# Side-chain changes in a nanobody against a protease inhibitor I42 family protein

The target was a protease inhibitor I42 family protein: MRRFLCCCIAAFGLSPNCWADKVLTQLEHQKTVVLKPKESLTVKLPTNPSTGYLWFLESSDTQADTLQLTQDWKFIPRDKNQRQPIGDTTWRFTAKQAGEVTLRFIYRKPWQGPEIEPLDIREYRLVVSEQG

The starting nanobody, numbered sequentially like the target, was: EVQLVESGGGLVQPGGSLTLSCAASGSSFSNYIMAWYRQAPGKKRELVAGIFPSGTTFYMDSVKGRFTISRDNAKNSVYLQMNSLRAEDTAVYYCAAINARNWRGLYWGQGTLVTVSS

Computed backbone of the complex, before any changes:
Amino acid sequence: MRRFLCCCIAAFGLSPNCWADKVLTQLEHQKTVVLKPKESLTVKLPTNPSTGYLWFLESSDTQADTLQLTQDWKFIPRDKNQRQPIGDTTWRFTAKQAGEVTLRFIYRKPWQGPEIEPLDIREYRLVVSEQG
Amino acid sequence: EVQLVESGGGLVQPGGSLTLSCAASGSSFSNYIMAWYRQAPGKKRELVAGIFPSGTTFYMDSVKGRFTISRDNAKNSVYLQMNSLRAEDTAVYYCAAINARNWRGLYWGQGTLVTVSS
């Protein structure tokens, strides 16, 4: 027997609201994403840390009034029982005031010098709009 | 900033075991990805093992099943248990702290030498 909590949750998450975050993956690279104030989004990027590659958020603090980082970097294995997990690196943000922010994530080995290009780059243009 | 001091290196016979330790001092150890790297003579520095703030671990293929990384956030320490050592494991081993927010925020220890020789 399945219980359905009113205004709660799809089985997706532990959202305090009746709705899930907007999720951005590698598929939304270079897309523009519109948010209303107080909406949240999760960026979720596939990661195999055994290769030595990690995702990093490049700093973009110039628009801190527009978008707040509410969960910093977190790696979530897809199968918690694996010794060498493949999984996703996640960040969570909450939209604040109207404006635009570009988020840029790079996939690289951290010990390589700056002359070595990242293996992958994902950028997202976020527009926070009250009409949105 | 983080200062890292490795210890525990030495001479060991093939098939033997050794535990490396890394003591961290300075800011927020618990927020860093901690890792061990090694560099053999004439070779490039390479990842050996890493551990996320959550405790999730990852390893290069060549050391899987032989090496175990662990961390103790209360003691600001990282350990590398090395078992079934082979001659090709001979290298200087470096502890590293990786800032997940800024890939340029990488800190290294001075290194500790491990020699595997009969």

Every structure and effect on binding described here is a prediction model's guess, presumably a sensible one, and none was measured.

## CDR2 aromatics and the other loops

The first design, F52L/R101N/W103E, was predicted to destabilize the complex greatly relative to the starting nanobody. In the starting complex, binder F52 in CDR2 sat among target P49, L54, W73 and F75. In CDR3, binder R101 formed a salt bridge with target D72, while binder W103 lay against target F56, I106, R108 and P114. The variant could not be placed reliably, so its contacts were unknown. Removing two aromatic side chains and a charge pair plausibly cost too much, but the individual effects could not be separated.

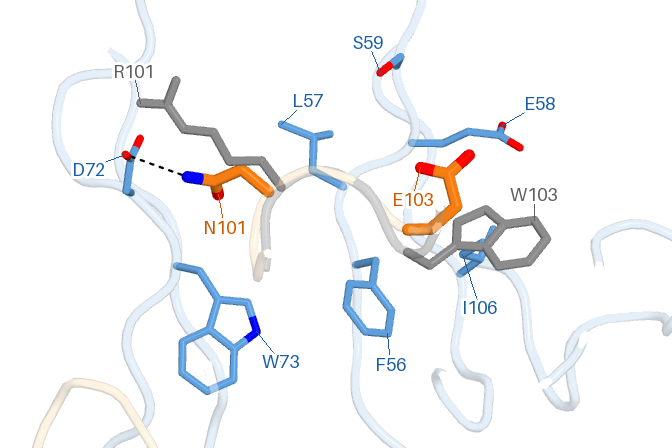
Binder mutations W103E and R101N near target F56, E58, D72, W73 and I106, with old side chains in gray, new ones in orange and target residues in blue. Only one of the repeated predictions is pictured each time, with dashes for its possible hydrogen bonds; the text follows the consensus of the predictions, so the two can differ.

A large predicted destabilization also followed from F58L/Y59T/N102I. Binder F58 had rested on target P49 and S50, the backbone of binder Y59 had hydrogen-bonded to target Q84, and binder N102 had only grazed target F56. No dependable arrangement emerged for the new residues. Aromatic rings often stack well on proline, so leucine may have been a poor substitute at position 58, although either accompanying mutation could have contributed.

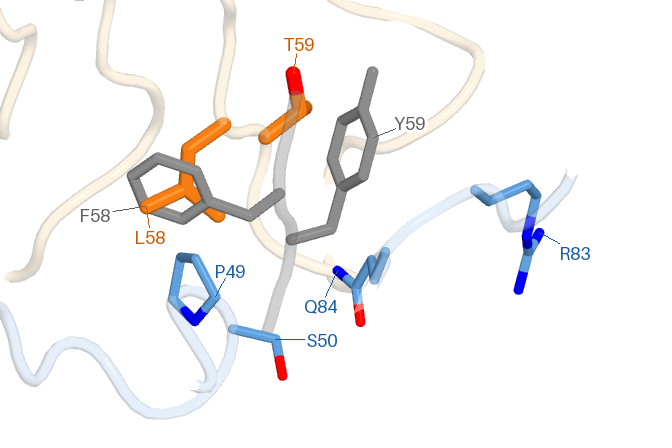
Binder mutations F58L and Y59T with target P49, S50, R83 and Q84.

I33F/F58W/R101K was predicted to make the complex far less stable. The original binder residues had touched separate spots on the target: I33 met W73, F58 met P49 and S50, and R101 paired with D72. Each mutation preserved the broad chemical class, yet the model found no convincing way to seat the variant. Even conservative substitutions change size and shape, and the larger side chains may have lacked room.

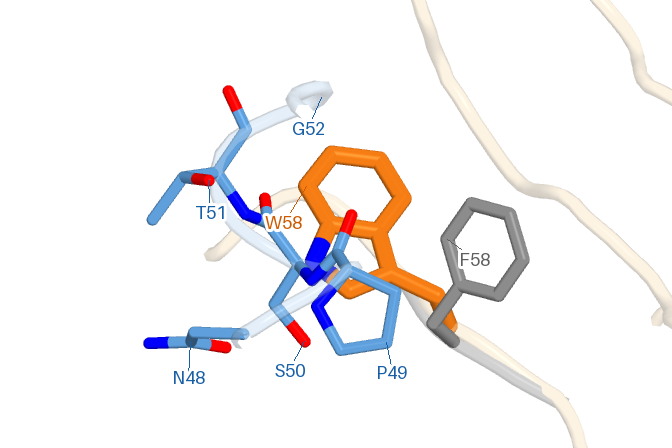
Binder mutation F58W, overlaid on the earlier design's pose, beside target N48, P49, S50 and T51.

With F52Y/F58R, the prediction was again a strongly destabilized complex, and the starting nanobody remained the current lead. Both binder phenylalanines had contacted target P49. Tyrosine added a hydroxyl where F52 had faced nonpolar groups, and arginine replaced the F58 ring with a flexible, charged chain. Burying polar groups without partners is costly, but the variant's placement was too uncertain to confirm that explanation.

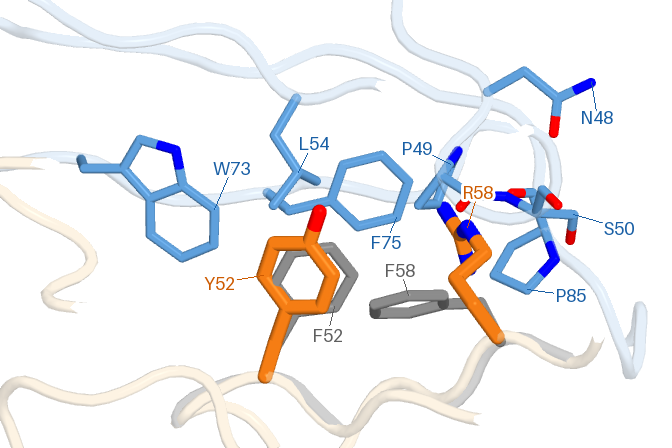
Binder mutations F52Y and F58R, overlaid on the earlier design's pose, with target P49, S50, L54, W73 and F75.

## Around target W73 and F56

The single mutation A100P was predicted to stabilize the complex, and this design became the current lead. Alanine and proline both leaned against target W73, so the position gained no new partner. Proline restricts the backbone and offers a small nonpolar ring that suits the face of a tryptophan. It may have steadied CDR3 in a useful shape, improved the existing contact, or both.

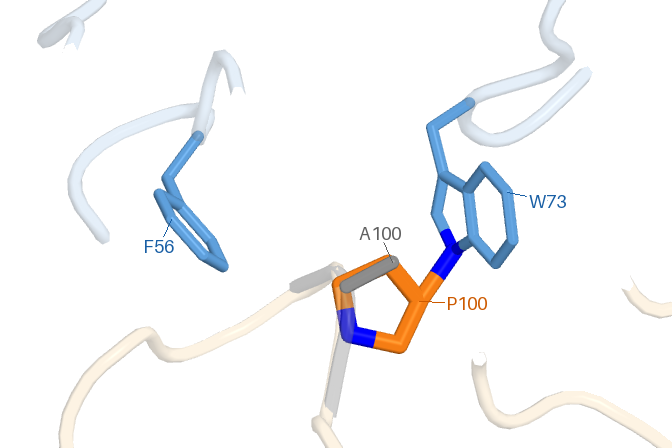
Binder mutation A100P beside target F56 and W73.

F52M, made on this new lead, left the predicted stability essentially unchanged and was not carried forward. Methionine still reached target P49, W73 and F75, but no longer L54. Elsewhere, binder P53 lost contact with target W73, and binder I98 lost the contact it made with target L54 in the lead. A flexible hydrophobic chain could apparently stand in for the ring, suggesting that position 52 did not have to be aromatic.

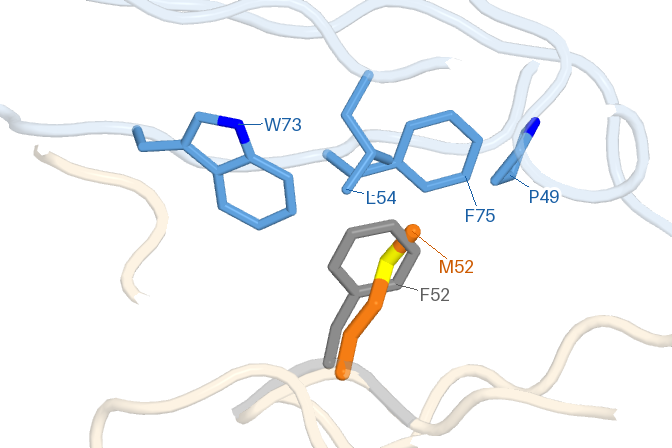
Binder mutation F52M among target P49, L54, W73 and F75.

The pair F58L/W103R was predicted to destabilize the complex severely. Binder L58 kept the contact with target P49. Binder R103 still touched target F56 and I106 and gained a salt bridge to target E58, but it gave up the tryptophan's packing against target R108, G113 and P114. It also brought its positive charge close to that of R108. Lost packing and repulsion may have outweighed the salt bridge, though F58L could have shared the blame. A new charge has to be judged against all its neighbours.

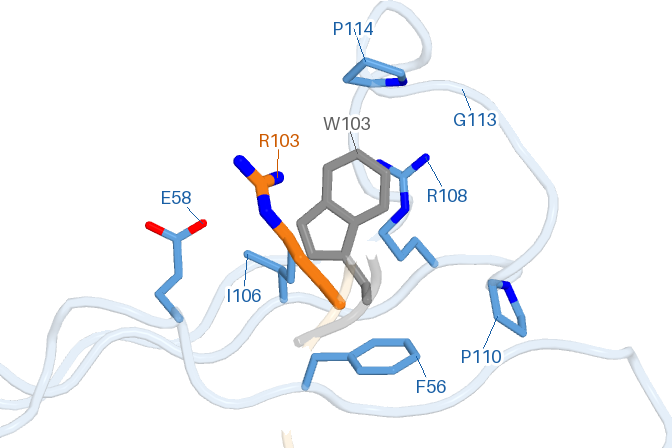
Binder mutation W103R with target F56, E58, I106, R108 and P114.

P100N made the modelled complex less stable. Asparagine stayed against target W73 and added a hydrogen bond to target D72. At the same time, binder R101 stopped packing against D72, and binder P53 came away from W73. The new hydrogen bond evidently did not repay these losses, or perhaps the loss of proline's rigidity, so the lead kept P100.

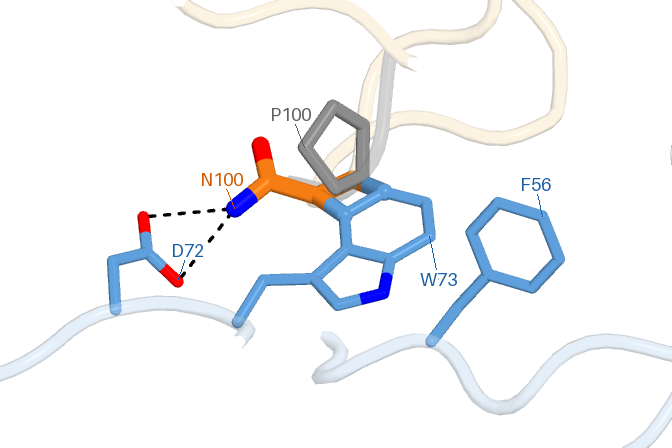
Binder mutation P100N near target F56, D72 and W73.

## The start of CDR3 and the side of CDR2

F29I/I98V was predicted to stabilize the complex, and both mutations joined A100P in the current lead. Binder position 29, in CDR1, had no consistent contact with the target before or after. At position 98, the shorter valine retained target F56 and P110 but did not reach L54. Contacts between binder P53 and target W73, and between binder W103 and target G113, also disappeared. These changes did not explain the gain, and neither mutation was tested alone.

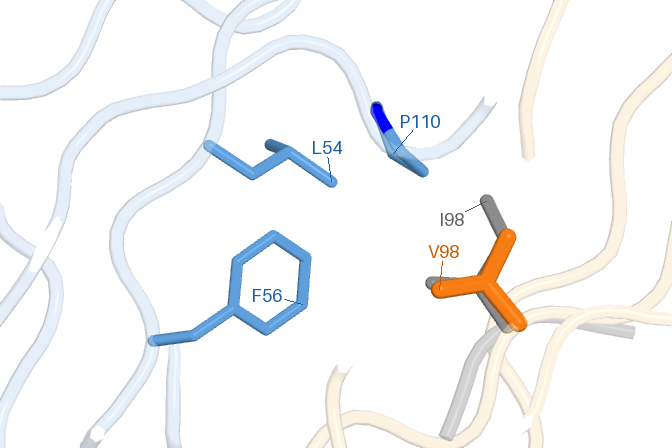
Binder mutation I98V with target L54, F56 and P110.

For F58S/P100W, the model predicted a much less stable complex. In the lead, binder F58 had covered target P49 and S50, and binder P100 had met target W73. The variant had no trustworthy binding geometry. Serine removed most of the nonpolar surface at one site while tryptophan added considerable bulk at the other, and either could have spoiled the fit.

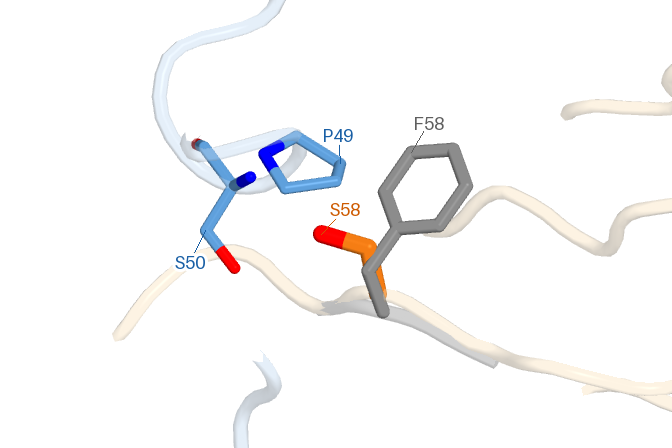
Binder mutation F58S, overlaid on the earlier design's pose, next to target P49 and S50.

F58T/P100L/W103M was likewise expected to destabilize the complex greatly. It replaced the binder rings that had faced target P49, target W73 and the target patch around F56 and I106. Where the new side chains would lie remained unresolved. Leucine and methionine are still hydrophobic, which hinted that shape mattered too, although the loss of F58 might have been enough by itself.

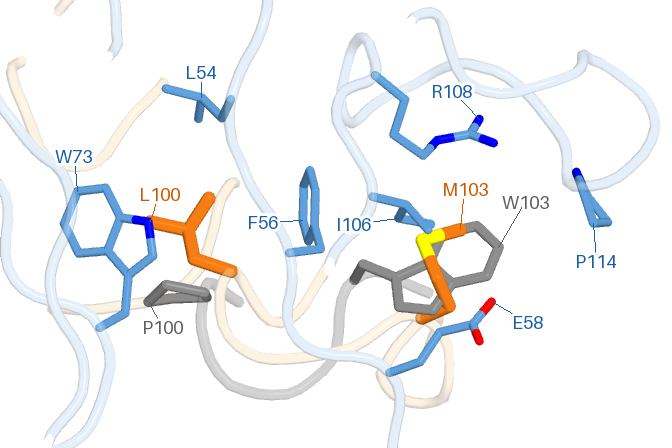
Binder mutations W103M and P100L with target F56, W73, I106, R108 and P114.

The design carrying T56Q/P100E showed a steep drop in predicted stability. Binder T56 had touched target F75 and P85, whereas glutamine kept only F75. Binder E100 remained against target W73 but also pressed on target D72, bringing two negative charges together. That repulsion was a plausible cause, alongside the loss of proline and the reduced contact at position 56.

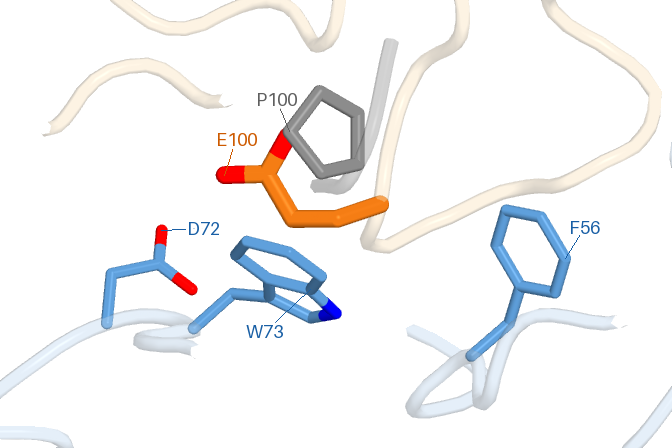
Binder mutation P100E near target F56, D72 and W73.

## The patch around target F75

Together, S28T/T56I/G105D were predicted to stabilize the complex, and all three were carried into the current lead. Binder positions 28 and 105 made no lasting contact with the target in either form. Binder I56 kept the threonine's contacts with target F75 and P85 and extended to target P77. Isoleucine branches near the backbone as threonine does, but it is larger and wholly nonpolar, which suits a surface of phenylalanine and proline. This was the most visible explanation, although the design did not isolate it.

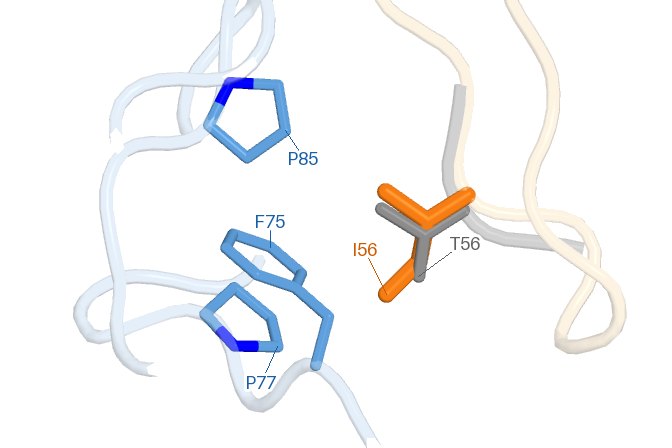
Binder mutation T56I against target F75, P77 and P85.

I56M/V98W sharply destabilized the predicted complex. Binder M56 touched the same target residues as isoleucine had. Binder V98 contacted only target P110 in this lead, and tryptophan spread onto target L54 and F56 as well. The contacts alone therefore did not account for the result. The bulky ring may have crowded the interface, or the flexible methionine may have fitted less snugly. Touching more of the target did not guarantee a better prediction.

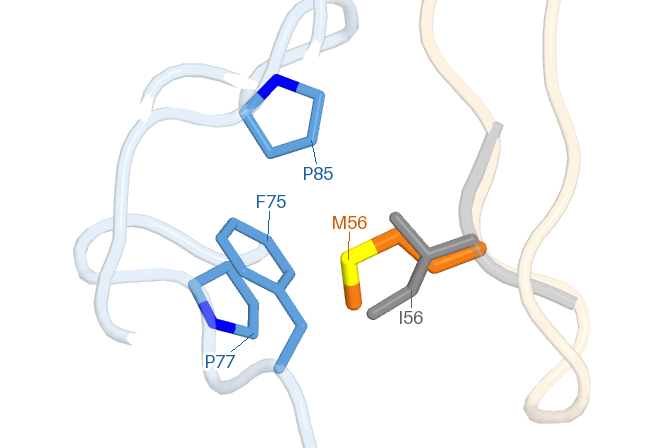
Binder mutation I56M with target F75, P77 and P85.

## CDR3 and CDR1 near target W73

N99S was predicted to destabilize the complex. Both asparagine and serine merely brushed target F56, so direct contacts offered no explanation. The asparagine may have helped to shape CDR3 from within, but that remained conjecture.

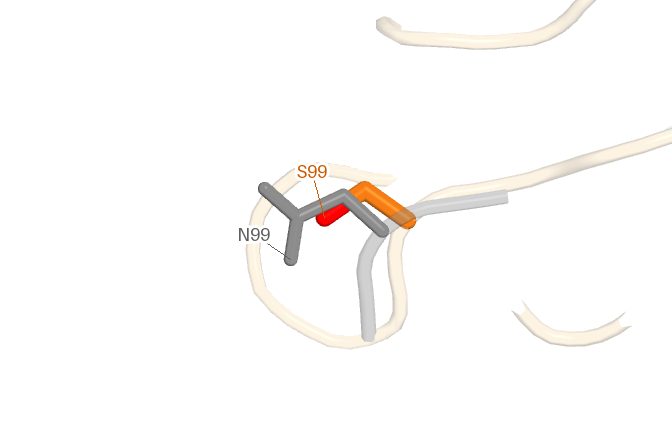
Binder mutation N99S, with no target residue near enough to be drawn.

Predicted stability also fell with P100V. Valine lay against target W73 just as proline had, and the two are nonpolar and similar in size. Proline had now outranked alanine, asparagine and valine in single-mutation comparisons, although all of them touched W73. Its advantage therefore probably came from its ring shape or its restraint of the backbone.

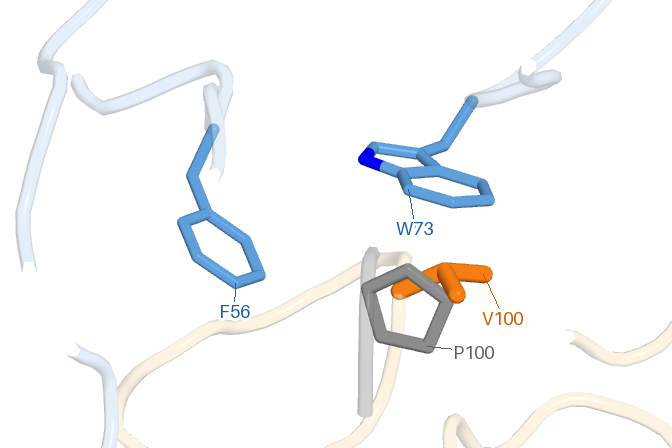
Binder mutation P100V beside target F56 and W73.

The model predicted a major destabilization for I33N/F52Y/L106N. Binder N33 still met target W73, now with a polar amide, and binder Y52 kept target P49, W73 and F75 while losing L54. Binder L106 had rested against target W111, whereas asparagine only skimmed target P110. Elsewhere, binder I56 lost target P85, while binder P53 and W103 regained target W73 and G113, respectively. Each mutation added polarity at a nonpolar contact, which plausibly explained their combined cost.

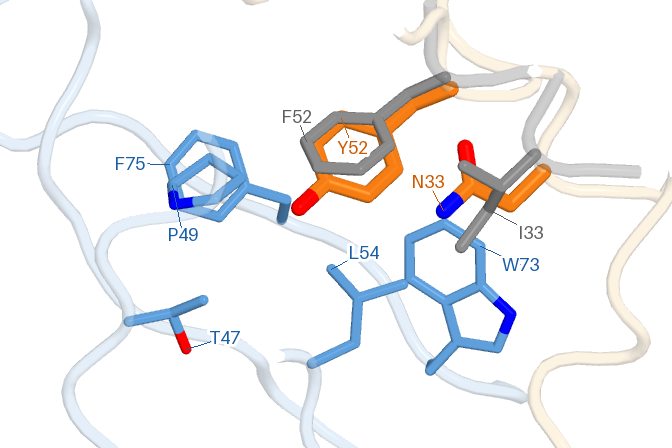
Binder mutations F52Y and I33N among target P49, L54, W73 and F75.

On its own, I33F was predicted to destabilize the complex greatly, leaving the current lead unchanged. Isoleucine had sat against target W73, but phenylalanine contacted target L54 instead. The larger ring probably could not fit the space beside the tryptophan. This mutation may therefore also have contributed to the result for I33F/F58W/R101K.

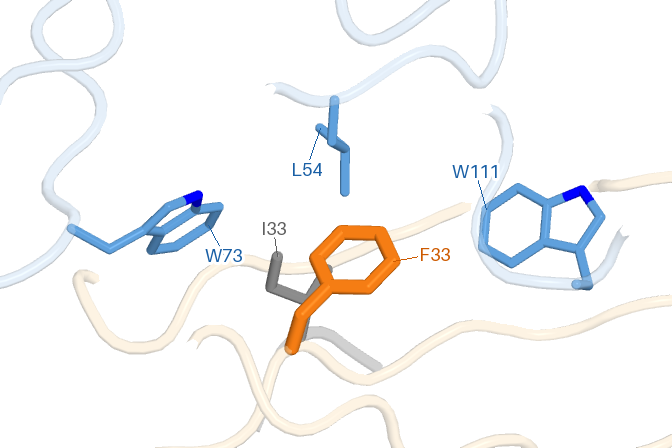
Binder mutation I33F with target L54, W73 and W111.

## The interface as a whole

The highest-ranked design carried S28T/F29I/T56I/I98V/A100P/G105D. It was predicted to form a far more stable complex than the starting nanobody, and its interface was modelled with confidence.

Its sequence was: EVQLVESGGGLVQPGGSLTLSCAASGSTISNYIMAWYRQAPGKKRELVAGIFPSGITFYMDSVKGRFTISRDNAKNSVYLQMNSLRAEDTAVYYCAAVNPRNWRDLYWGQGTLVTVSS

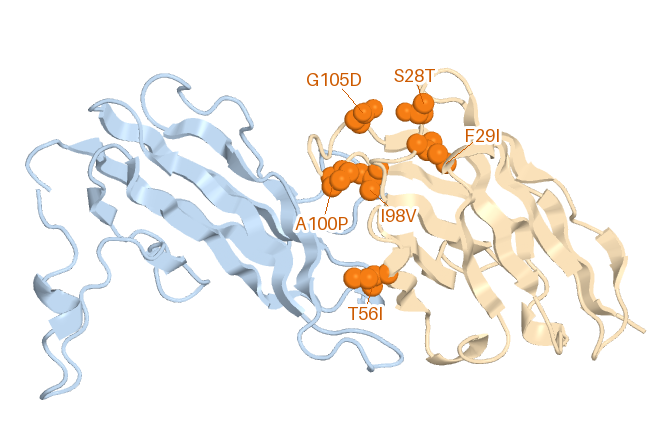
The whole final complex, with the target in pale blue, the binder in pale orange and the side chains that differ from the start as orange spheres.

The predictions favored a largely nonpolar binding surface with carefully sized side chains. Around target W73, they favored isoleucine at binder position 33, proline at 100, and phenylalanine or methionine at 52. The best design placed binder I56 on target F75, P77 and P85, binder F58 on target P49, and a compact V98 on target P110. The broad ring of binder W103 covered target F56, I106, R108 and P114. Every design that replaced binder F58, R101 or W103 ranked far lower, although these positions, like 56 and 98, were only changed alongside others.

The main polar links in the model were the salt bridge from binder R101 to target D72 and the backbone hydrogen bond from binder Y59 to target Q84. Binder Y37, L106 and W108 supplied a hydrophobic setting for target W111.

The clearest things to avoid, by these predictions, were phenylalanine at binder position 33, serine at 99 and the replacement of P100. Combined mutations also argued against a bulky ring at 98, added polarity at 33, 52 or 106, a negative charge beside target D72 and a positive charge beside target R108.